Editing a minibinder against a DUF6922 protein

The target is a DUF6922 domain-containing protein from Chloroflexota.

Target sequence, possibly a single domain: MRDEASDAEIPISTCWLFPEYNFDLMTAEEFFPVIVERILNRGSWAEIRWLLNRYERERIAAWVQRHGYRRLDKRALHYWCWMLGIQAVHKPPWEIESQAIQ

Starting binder: QSDRSRLLEAIKSFGTILLAVPDFSDKEQSEMQAILDSDDDDPDYLYFAIQFLYYFFREYRKKFDDDTKSRISRLFKSIRRLFLALLQ

Co-folded model of the target and the binder:
Amino acid sequence: MRDEASDAEIPISTCWLFPEYNFDLMTAEEFFPVIVERILNRGSWAEIRWLLNRYERERIAAWVQRHGYRRLDKRALHYWCWMLGIQAVHKPPWEIESQAIQ
Amino acid sequence: QSDRSRLLEAIKSFGTILLAVPDFSDKEQSEMQAILDSDDDDPDYLYFAIQFLYYFFREYRKKFDDDTKSRISRLFKSIRRLFLALLQ
């Protein structure tokens, strides 16, 4: 078997995003939250394309709505809320008076 | 005209509108001008450019009049549709 593109369960090009894990042991099913976070924050277009084709769009949107305020950089948060049609994200209580994400 | 070329044109139109209205830092102006000067339609570049411009529109939303907001909103609908098509 020869592999010019990733035939791994998670694209090999994303390995650098997960330095705290053994990449060879990661699975897409078990590592969804960290995979979504790292790729939405810092992934290339090809990795974004993989992400949105590997998981249901609604599942990614739910993760962004629940966790995006804390886990995504501001640019990524605003972009993905817009792209996924998310009107409001969960914020911690000490942040409730901040500007709403539209 | 390809979807990537149309997306690049829409991004440039958006950047031009942003540069005409709000006062940005020197760094922000330089980043926006680099987007306007580029003819690069590589998908990684287009993705970065859209994220950057959308972020600054959101951060400076109150500085735009309603006509400018409407123009930008129509561009965003086109940009969103074109970007989603490229993910296919």

Nothing here is measured; all structures and binding effects are computational predictions.

1. In the starting binder, Y47 on helix 3 packs against target I48, Y79 and W80 and hydrogen-bonds to W80. Is Y47→I beneficial, detrimental or neutral? Predicted to be detrimental. The complex cannot be modelled reliably, but isoleucine may be a poor substitute for a ring among aromatic neighbours. The parent, meaning the best design so far, stays unchanged.

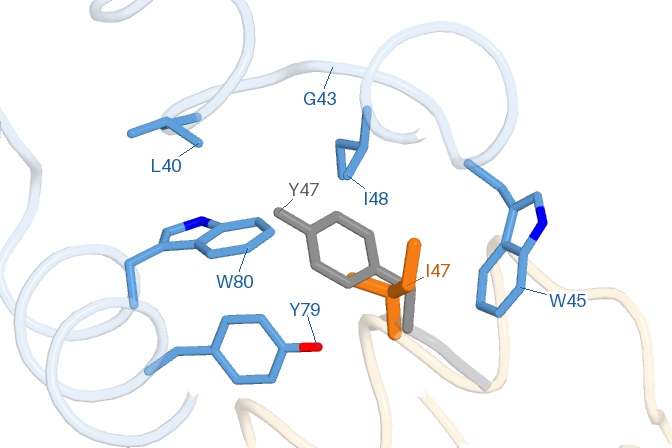
Binder edit Y47→I, with the old side chain gray, the new one orange and target residues, including I48, Y79 and W80, blue. These views use one predicted model apiece and draw its polar contacts as dashes; the text follows the consensus of the predictions, so the two can differ.

2. Binder R80, on helix 4, lies against target W82 and M83 and hydrogen-bonds to their backbone. Is binding better after R80→N, or not? Not; it is predicted to be worse, so arginine stays. No dependable structure emerges, though asparagine may be too short to reach that backbone.

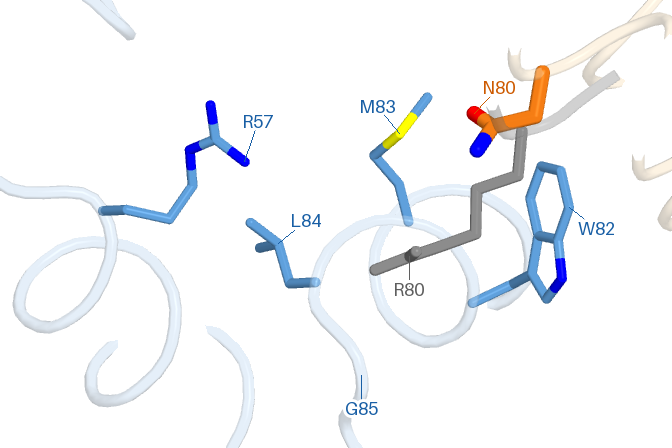
R80→N beside target W82, M83 and L84.

3. On helix 3, binder D44 touches target S44 and bonds to the W45 backbone, while binder R58 touches target Q102. What is the expected effect of D44→E + R58→F? Greatly enhanced binding, and this design becomes the parent. E44 rests on target W45, and F58 on target K74, R75 and H78. Replacing a positive charge with a ring plausibly suits that basic patch, but neither edit is tested alone.

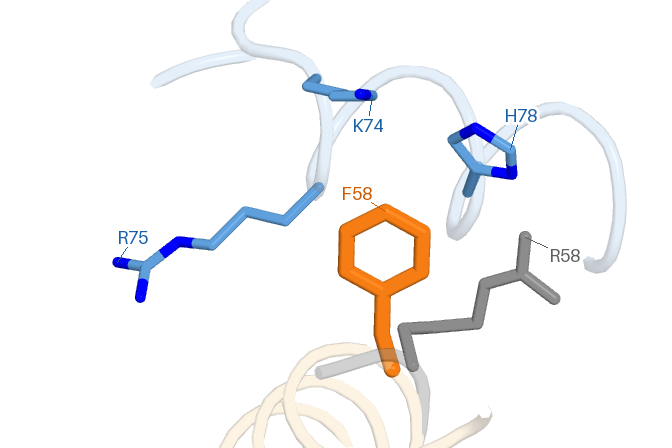
R58→F near target K74, R75 and H78, with the old binder overlaid on the new pose.

4. Binder I79, on helix 4, contacts target W82. True or false: I79→T would favor binding. False; it is predicted to disfavor it strongly, and is dropped. T79 makes no lasting target contact, which suggests that the tryptophan needs a larger, more hydrophobic partner.

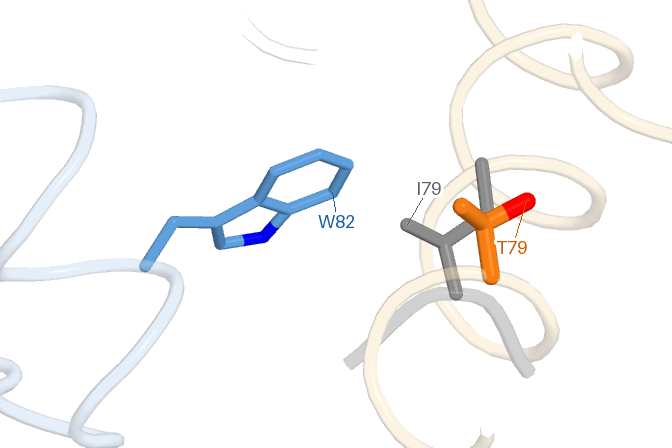
I79→T next to target W82.

5. Binder E44 touches target W45; on helix 4, binder F83 meets target M83, and binder L87 meets target R49 and L52. Briefly, E44→N + F83→L + L87→F and binding? Predicted to impair it severely, so the parent stands. N44 bonds to the target's W45 backbone, L83 touches W45 and M83, and F87 spreads onto W45, I48 and M83. Binder Y47 and I50 lose target S44 and Y79 respectively, but the contacts hardly explain so large a setback.

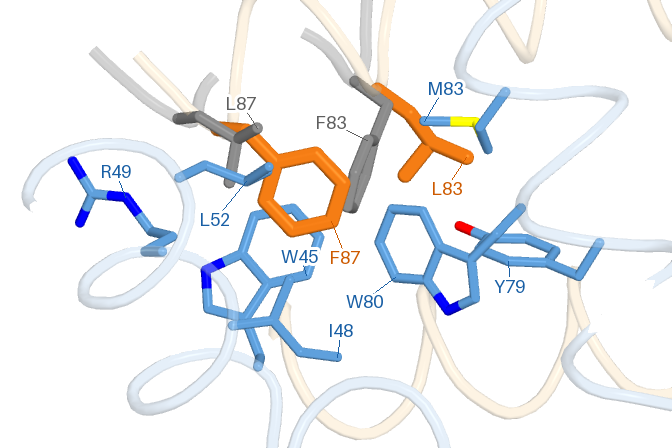
F83→L + L87→F among target W45, I48, R49, L52 and M83.

6. Binder F76, on helix 4, leans on target W82. Would you call F76→M beneficial, detrimental or neutral? Beneficial in the prediction, and it is carried forward. M76 keeps that packing and adds a hydrogen bond from its backbone to W82, while binder E44 and R80 bond to the target backbone at W45 and W82. Flexible methionine may let the helices settle more snugly.

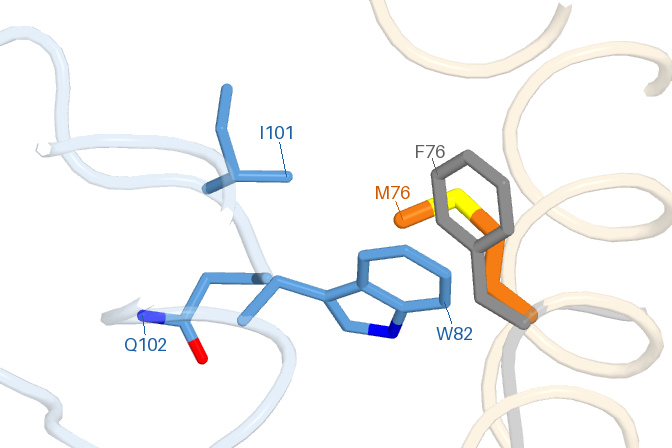
F76→M near target W82, I101 and Q102.

7. On helix 3, binder F52 has no stable partner and Y55 touches target R75 and Y79; on helix 4, binder L84 touches target R57 and M83. Is binding better after F52→D + Y55→D + L84→W? Better, yes, as computed, and all three enter the parent. D52 forms a salt bridge with target R75, and D55 lies against the same arginine. W84 covers target L52, R57, M83 and L84 and bonds to the M83 backbone. Charge pairing and broader packing could both contribute.

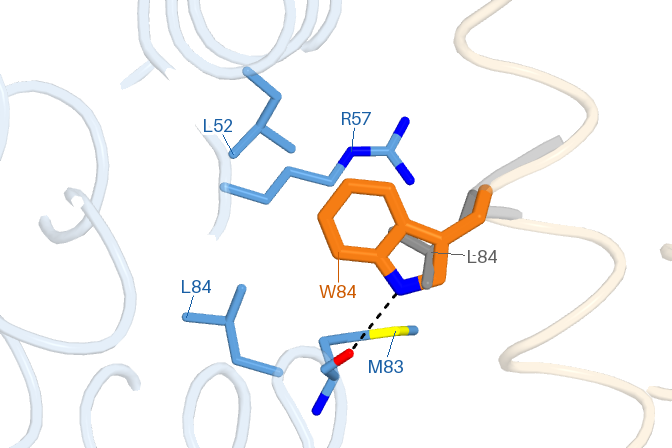
Binder L84→W against target L52, R57, M83 and L84.

8. Binder Q51, on helix 3, touches target Y79, binder D52 pairs with target R75, and binder L87 contacts target W45, R49 and L52. In short, what should Q51→N + D52→N + L87→V do to binding? It is expected to have essentially no effect, and is not adopted. N51 hydrogen-bonds to target Y79, N52 loses the salt bridge, and V87 still touches target W45 and L52. Gain and loss may cancel.

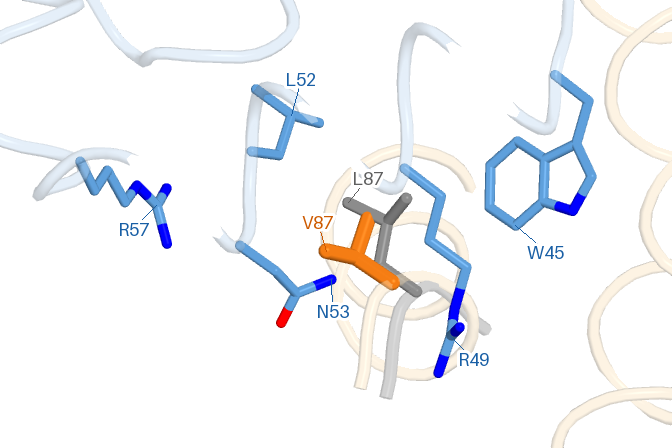
L87→V near target W45, R49 and L52.

9. Binder Y54, on helix 3, sits against target H78, Y79 and W82. True or false: Y54→I would favor binding relative to the parent. False; it is predicted to disfavor it, and tyrosine stays. I54 keeps target Y79 and W82 but misses H78. A ring probably spans this aromatic cluster better, at least with these neighbours.

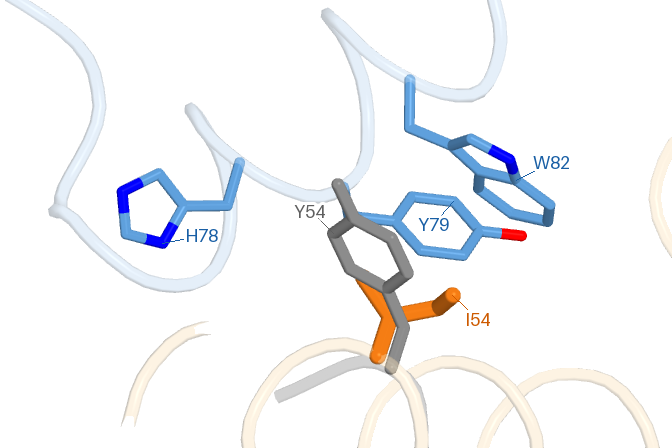
Y54→I facing target H78, Y79 and W82.

10. Binder F48, on helix 3, has no persistent target contact. In brief, what does F48→Y do to predicted binding? Impairs it, so the edit is discarded. Y48 bonds to the target's W45 backbone, but binder E44 loses its own bond there and binder D52 loses its salt bridge. The added hydroxyl may displace interactions worth more than it brings.

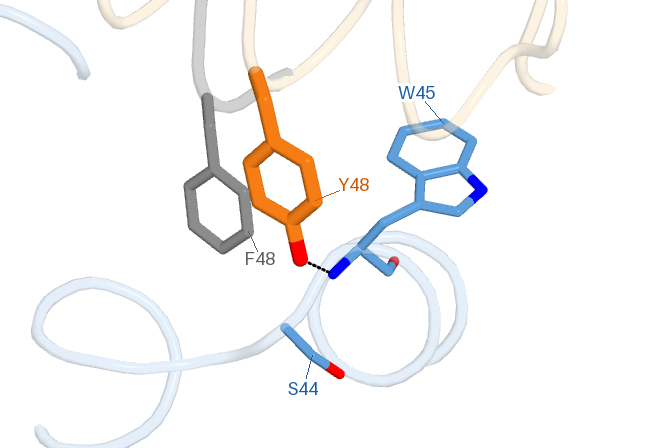
F48→Y beside target S44 and W45.

11. Binder Y47 nestles among target S44, W45, I48, Y79 and W80. Binder F58 touches target H78, R80 touches target W82 and M83, and L87 touches target W45, R49 and L52. Is Y47→F + F58→H + R80→Q + L87→P beneficial, detrimental or neutral? Predicted to be highly detrimental; none is kept. F47 retains most of the packing, and H58 and Q80 make hydrogen bonds, but P87 loses steady contact. Proline may distort the end of helix 4, although the blame cannot be separated.

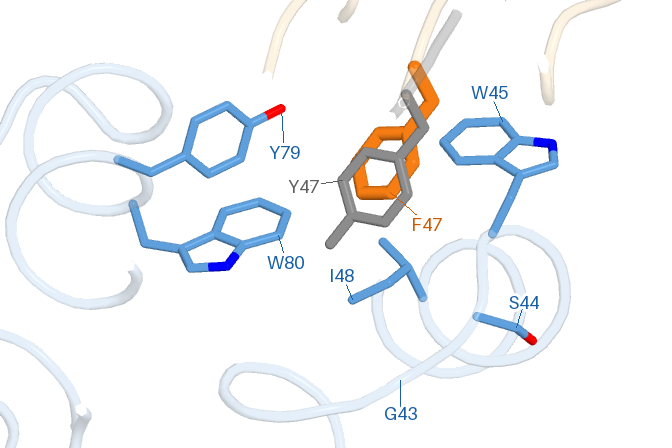
Y47→F among target W45, I48, Y79 and W80.

12. Binder I50 and Y54 contact target Y79 and W82, with Y54 also reaching H78. Binder I79 meets target W82, and L87 meets target W45, R49 and L52. Is binding better after I50→A + Y54→I + I79→L + L87→A? Not better; it is predicted to be about unchanged, and the parent remains. A50 only grazes target Y79, I54 misses H78, L79 holds W82, and A87 rests on W45. New polar links, from binder Y47, D55 and E59 to target W80, H78 and K74 respectively, may offset the thinner packing.

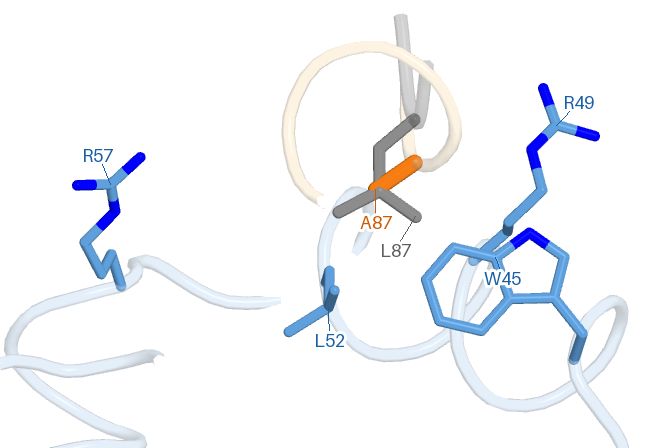
L87→A near target W45, R49 and L52.

13. Binder R80 lies along target W82 and M83, bonding to the W82 backbone. What effect is expected from R80→H? Little or none, so the parent keeps arginine. H80 touches both target residues and bonds to the M83 backbone instead. Packing plus a backbone bond may matter more here than a full positive charge.

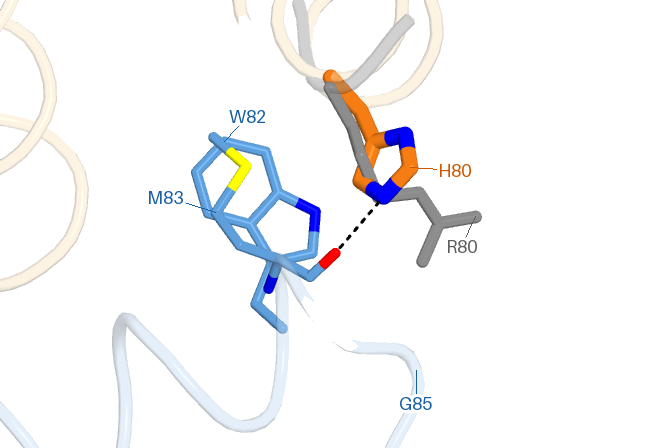
R80→H beside target W82, M83 and G85.

14. Binder F48 lacks a steady partner, I79 touches target W82, L87 touches target W45, R49 and L52, and the backbone of terminal Q88 bonds to target R49. True or false: F48→Y + I79→L + L87→N + Q88→M would favor binding. False; predicted binding falls sharply, and the design is set aside. Y48 engages target W45 and L79 keeps W82, but N87 and M88 merely brush the surface. Binder Y47 also leaves target Y79 and W80, suggesting that both helices sit less well.

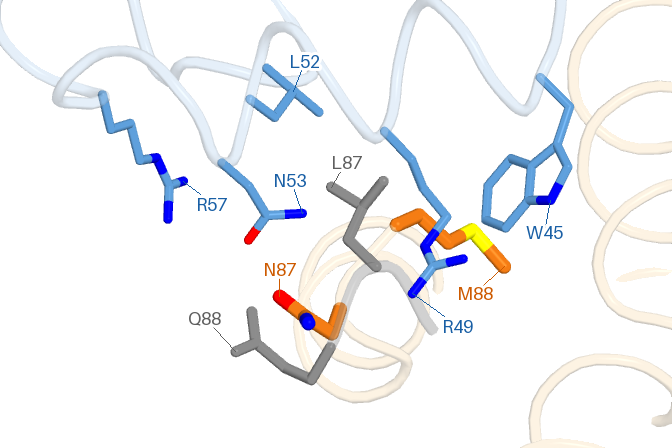
L87→N + Q88→M near target W45, R49, L52 and N53.

15. Binder Q51 touches target Y79, D52 and D55 engage target R75, and L87 contacts target W45, R49 and L52. Briefly, Q51→G + D52→P + D55→N + L87→R and binding? Predicted to impair it greatly; the parent stays. G51 scarcely reaches target Y79 and P52 loses the salt bridge, though N55 still touches R75 and R87 adds a bond to target N53. Adjacent glycine and proline could destabilize helix 3.

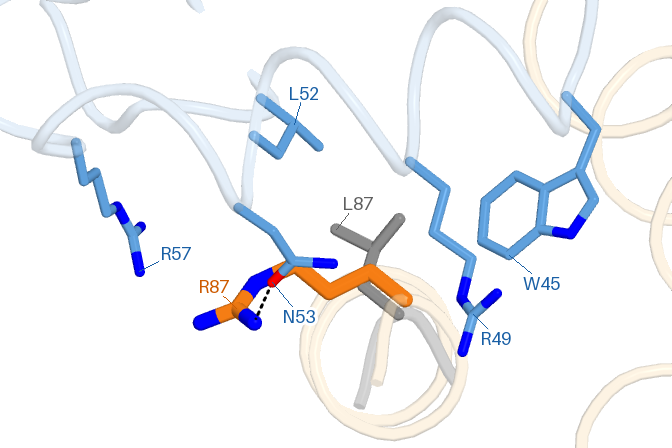
L87→R beside target W45, R49, L52 and N53.

16. Binder L86 and L87, at the end of helix 4, both touch target W45, and L87 also meets target R49 and L52. Which describes L86→Y + L87→W: beneficial, detrimental or neutral? Strongly detrimental, by prediction, so both leucines stay. Y86 has no stable contact, and W87 lies on target R49, L52 and N53 without the former backbone bonds. Neither reaches target W45, perhaps because the rings are too bulky.

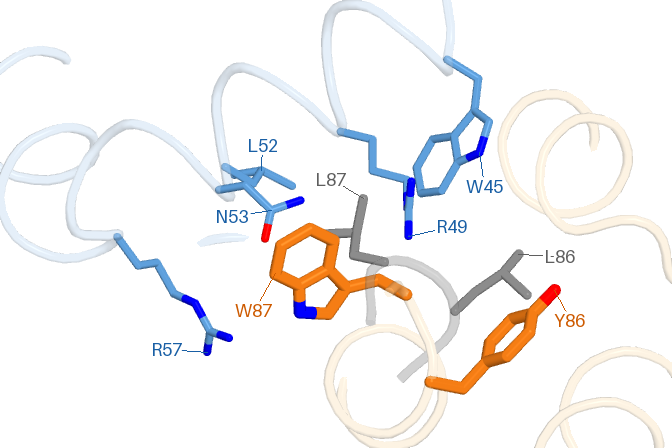
L86→Y + L87→W near target W45, R49, L52 and N53.

17. Binder E44 touches target S44 and W45 and bonds to the W45 backbone, while binder L87 contacts target W45, R49 and L52. Is binding better after E44→A + L87→N, or not? Not. It is computed to be much worse, and neither edit is kept. Both new residues touch target W45, but A44 loses the hydrogen bond and N87 loses target R49. Binder L86 also leaves W45, so a looser hold around that tryptophan is a plausible cause.

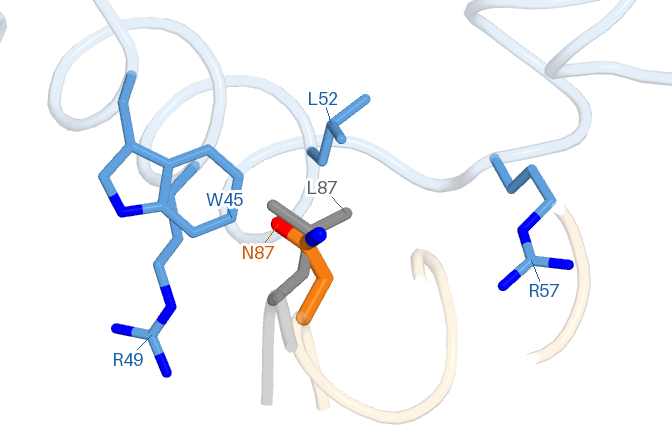
L87→N facing target W45, R49 and L52.

18. Binder Q51 touches target Y79, E59 on helix 3 has no regular partner, R80 meets target W82 and M83, and L87 meets target W45, R49 and L52. What is the expected effect of Q51→L + E59→D + R80→K + L87→A? Enhanced binding, making this the parent. L51 reaches target R75 as well as Y79, D59 remains unengaged, and K80 preserves arginine's contacts. A87 touches target W45, its backbone still bonding to target R49 and N53. Leucine's wider hydrophobic contact may help, but no design isolates it.

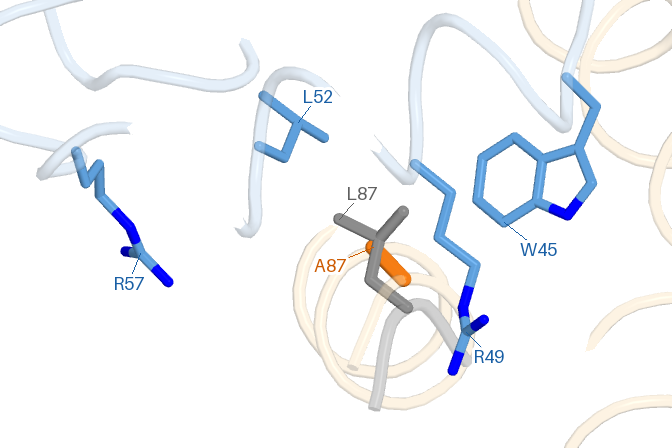
L87→A beside target W45, R49 and L52.

19. Binder E44 bonds to target W45, Y54 touches target H78, Y79 and W82, F58 touches target H78, and F83 sits among target W45, L52, W80 and M83. True or false: E44→D + Y54→L + F58→V + F83→D would favor binding. False; it is predicted to disfavor it, and the parent holds. D44, L54 and V58 keep their partners, while D83 bonds to target Y79 but retains packing only with M83. Putting a charge in this hydrophobic patch may outweigh new salt bridges from binder D55 and D59 to target K74.

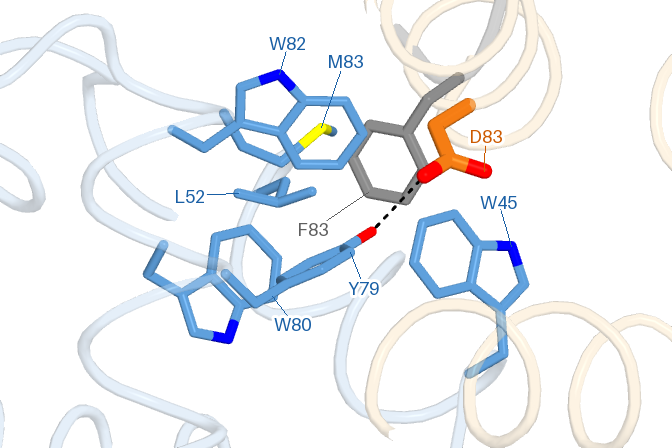
F83→D among target W45, L52, Y79, W80 and M83.

Design 18 is the best overall and is predicted to bind far better than the start, with a confidently modelled interface. It carries D44→E + Q51→L + F52→D + Y55→D + R58→F + E59→D + F76→M + R80→K + L84→W + L87→A.

Final binder: QSDRSRLLEAIKSFGTILLAVPDFSDKEQSEMQAILDSDDDDPEYLYFAILDLYDFFFDYRKKFDDDTKSRISRLMKSIKRLFWALAQ

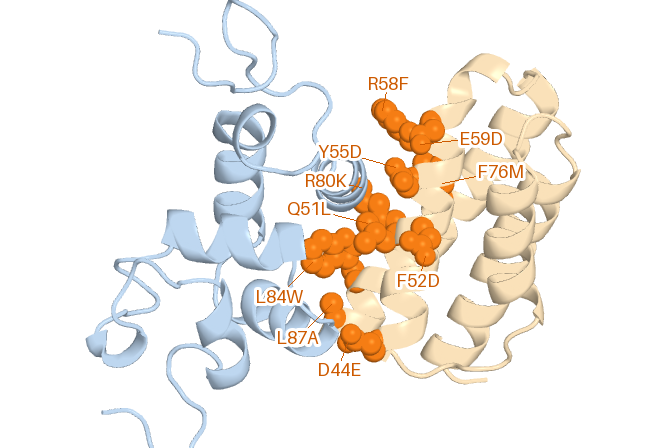
The final complex, with the target pale blue, the binder pale orange and side chains that differ from the start as orange spheres.

What does this target want from a binder? The predictions favor hydrophobic coverage of target W45, Y79, W82 and M83 by helices 3 and 4. Single edits support tyrosine over isoleucine at binder positions 47 and 54, methionine at 76, a sizeable nonpolar side chain at 79, and a hydrogen-bond donor at 80 that reaches the target backbone. Grouped edits suggest, less certainly, glutamate at 44, leucine at 51, acids at 52 and 55 facing target R75, aromatic rings at 58, 83 and 84, and alanine, valine or leucine at 87.

The predictions disfavor threonine at binder position 79, asparagine at 80 and tyrosine at 48. On the evidence of grouped edits only, they also argue against proline or glycine in the contact helices, an acid at 83, and aromatic or polar side chains at 87. An added contact does not reliably improve predicted binding when existing ones are lost along the way.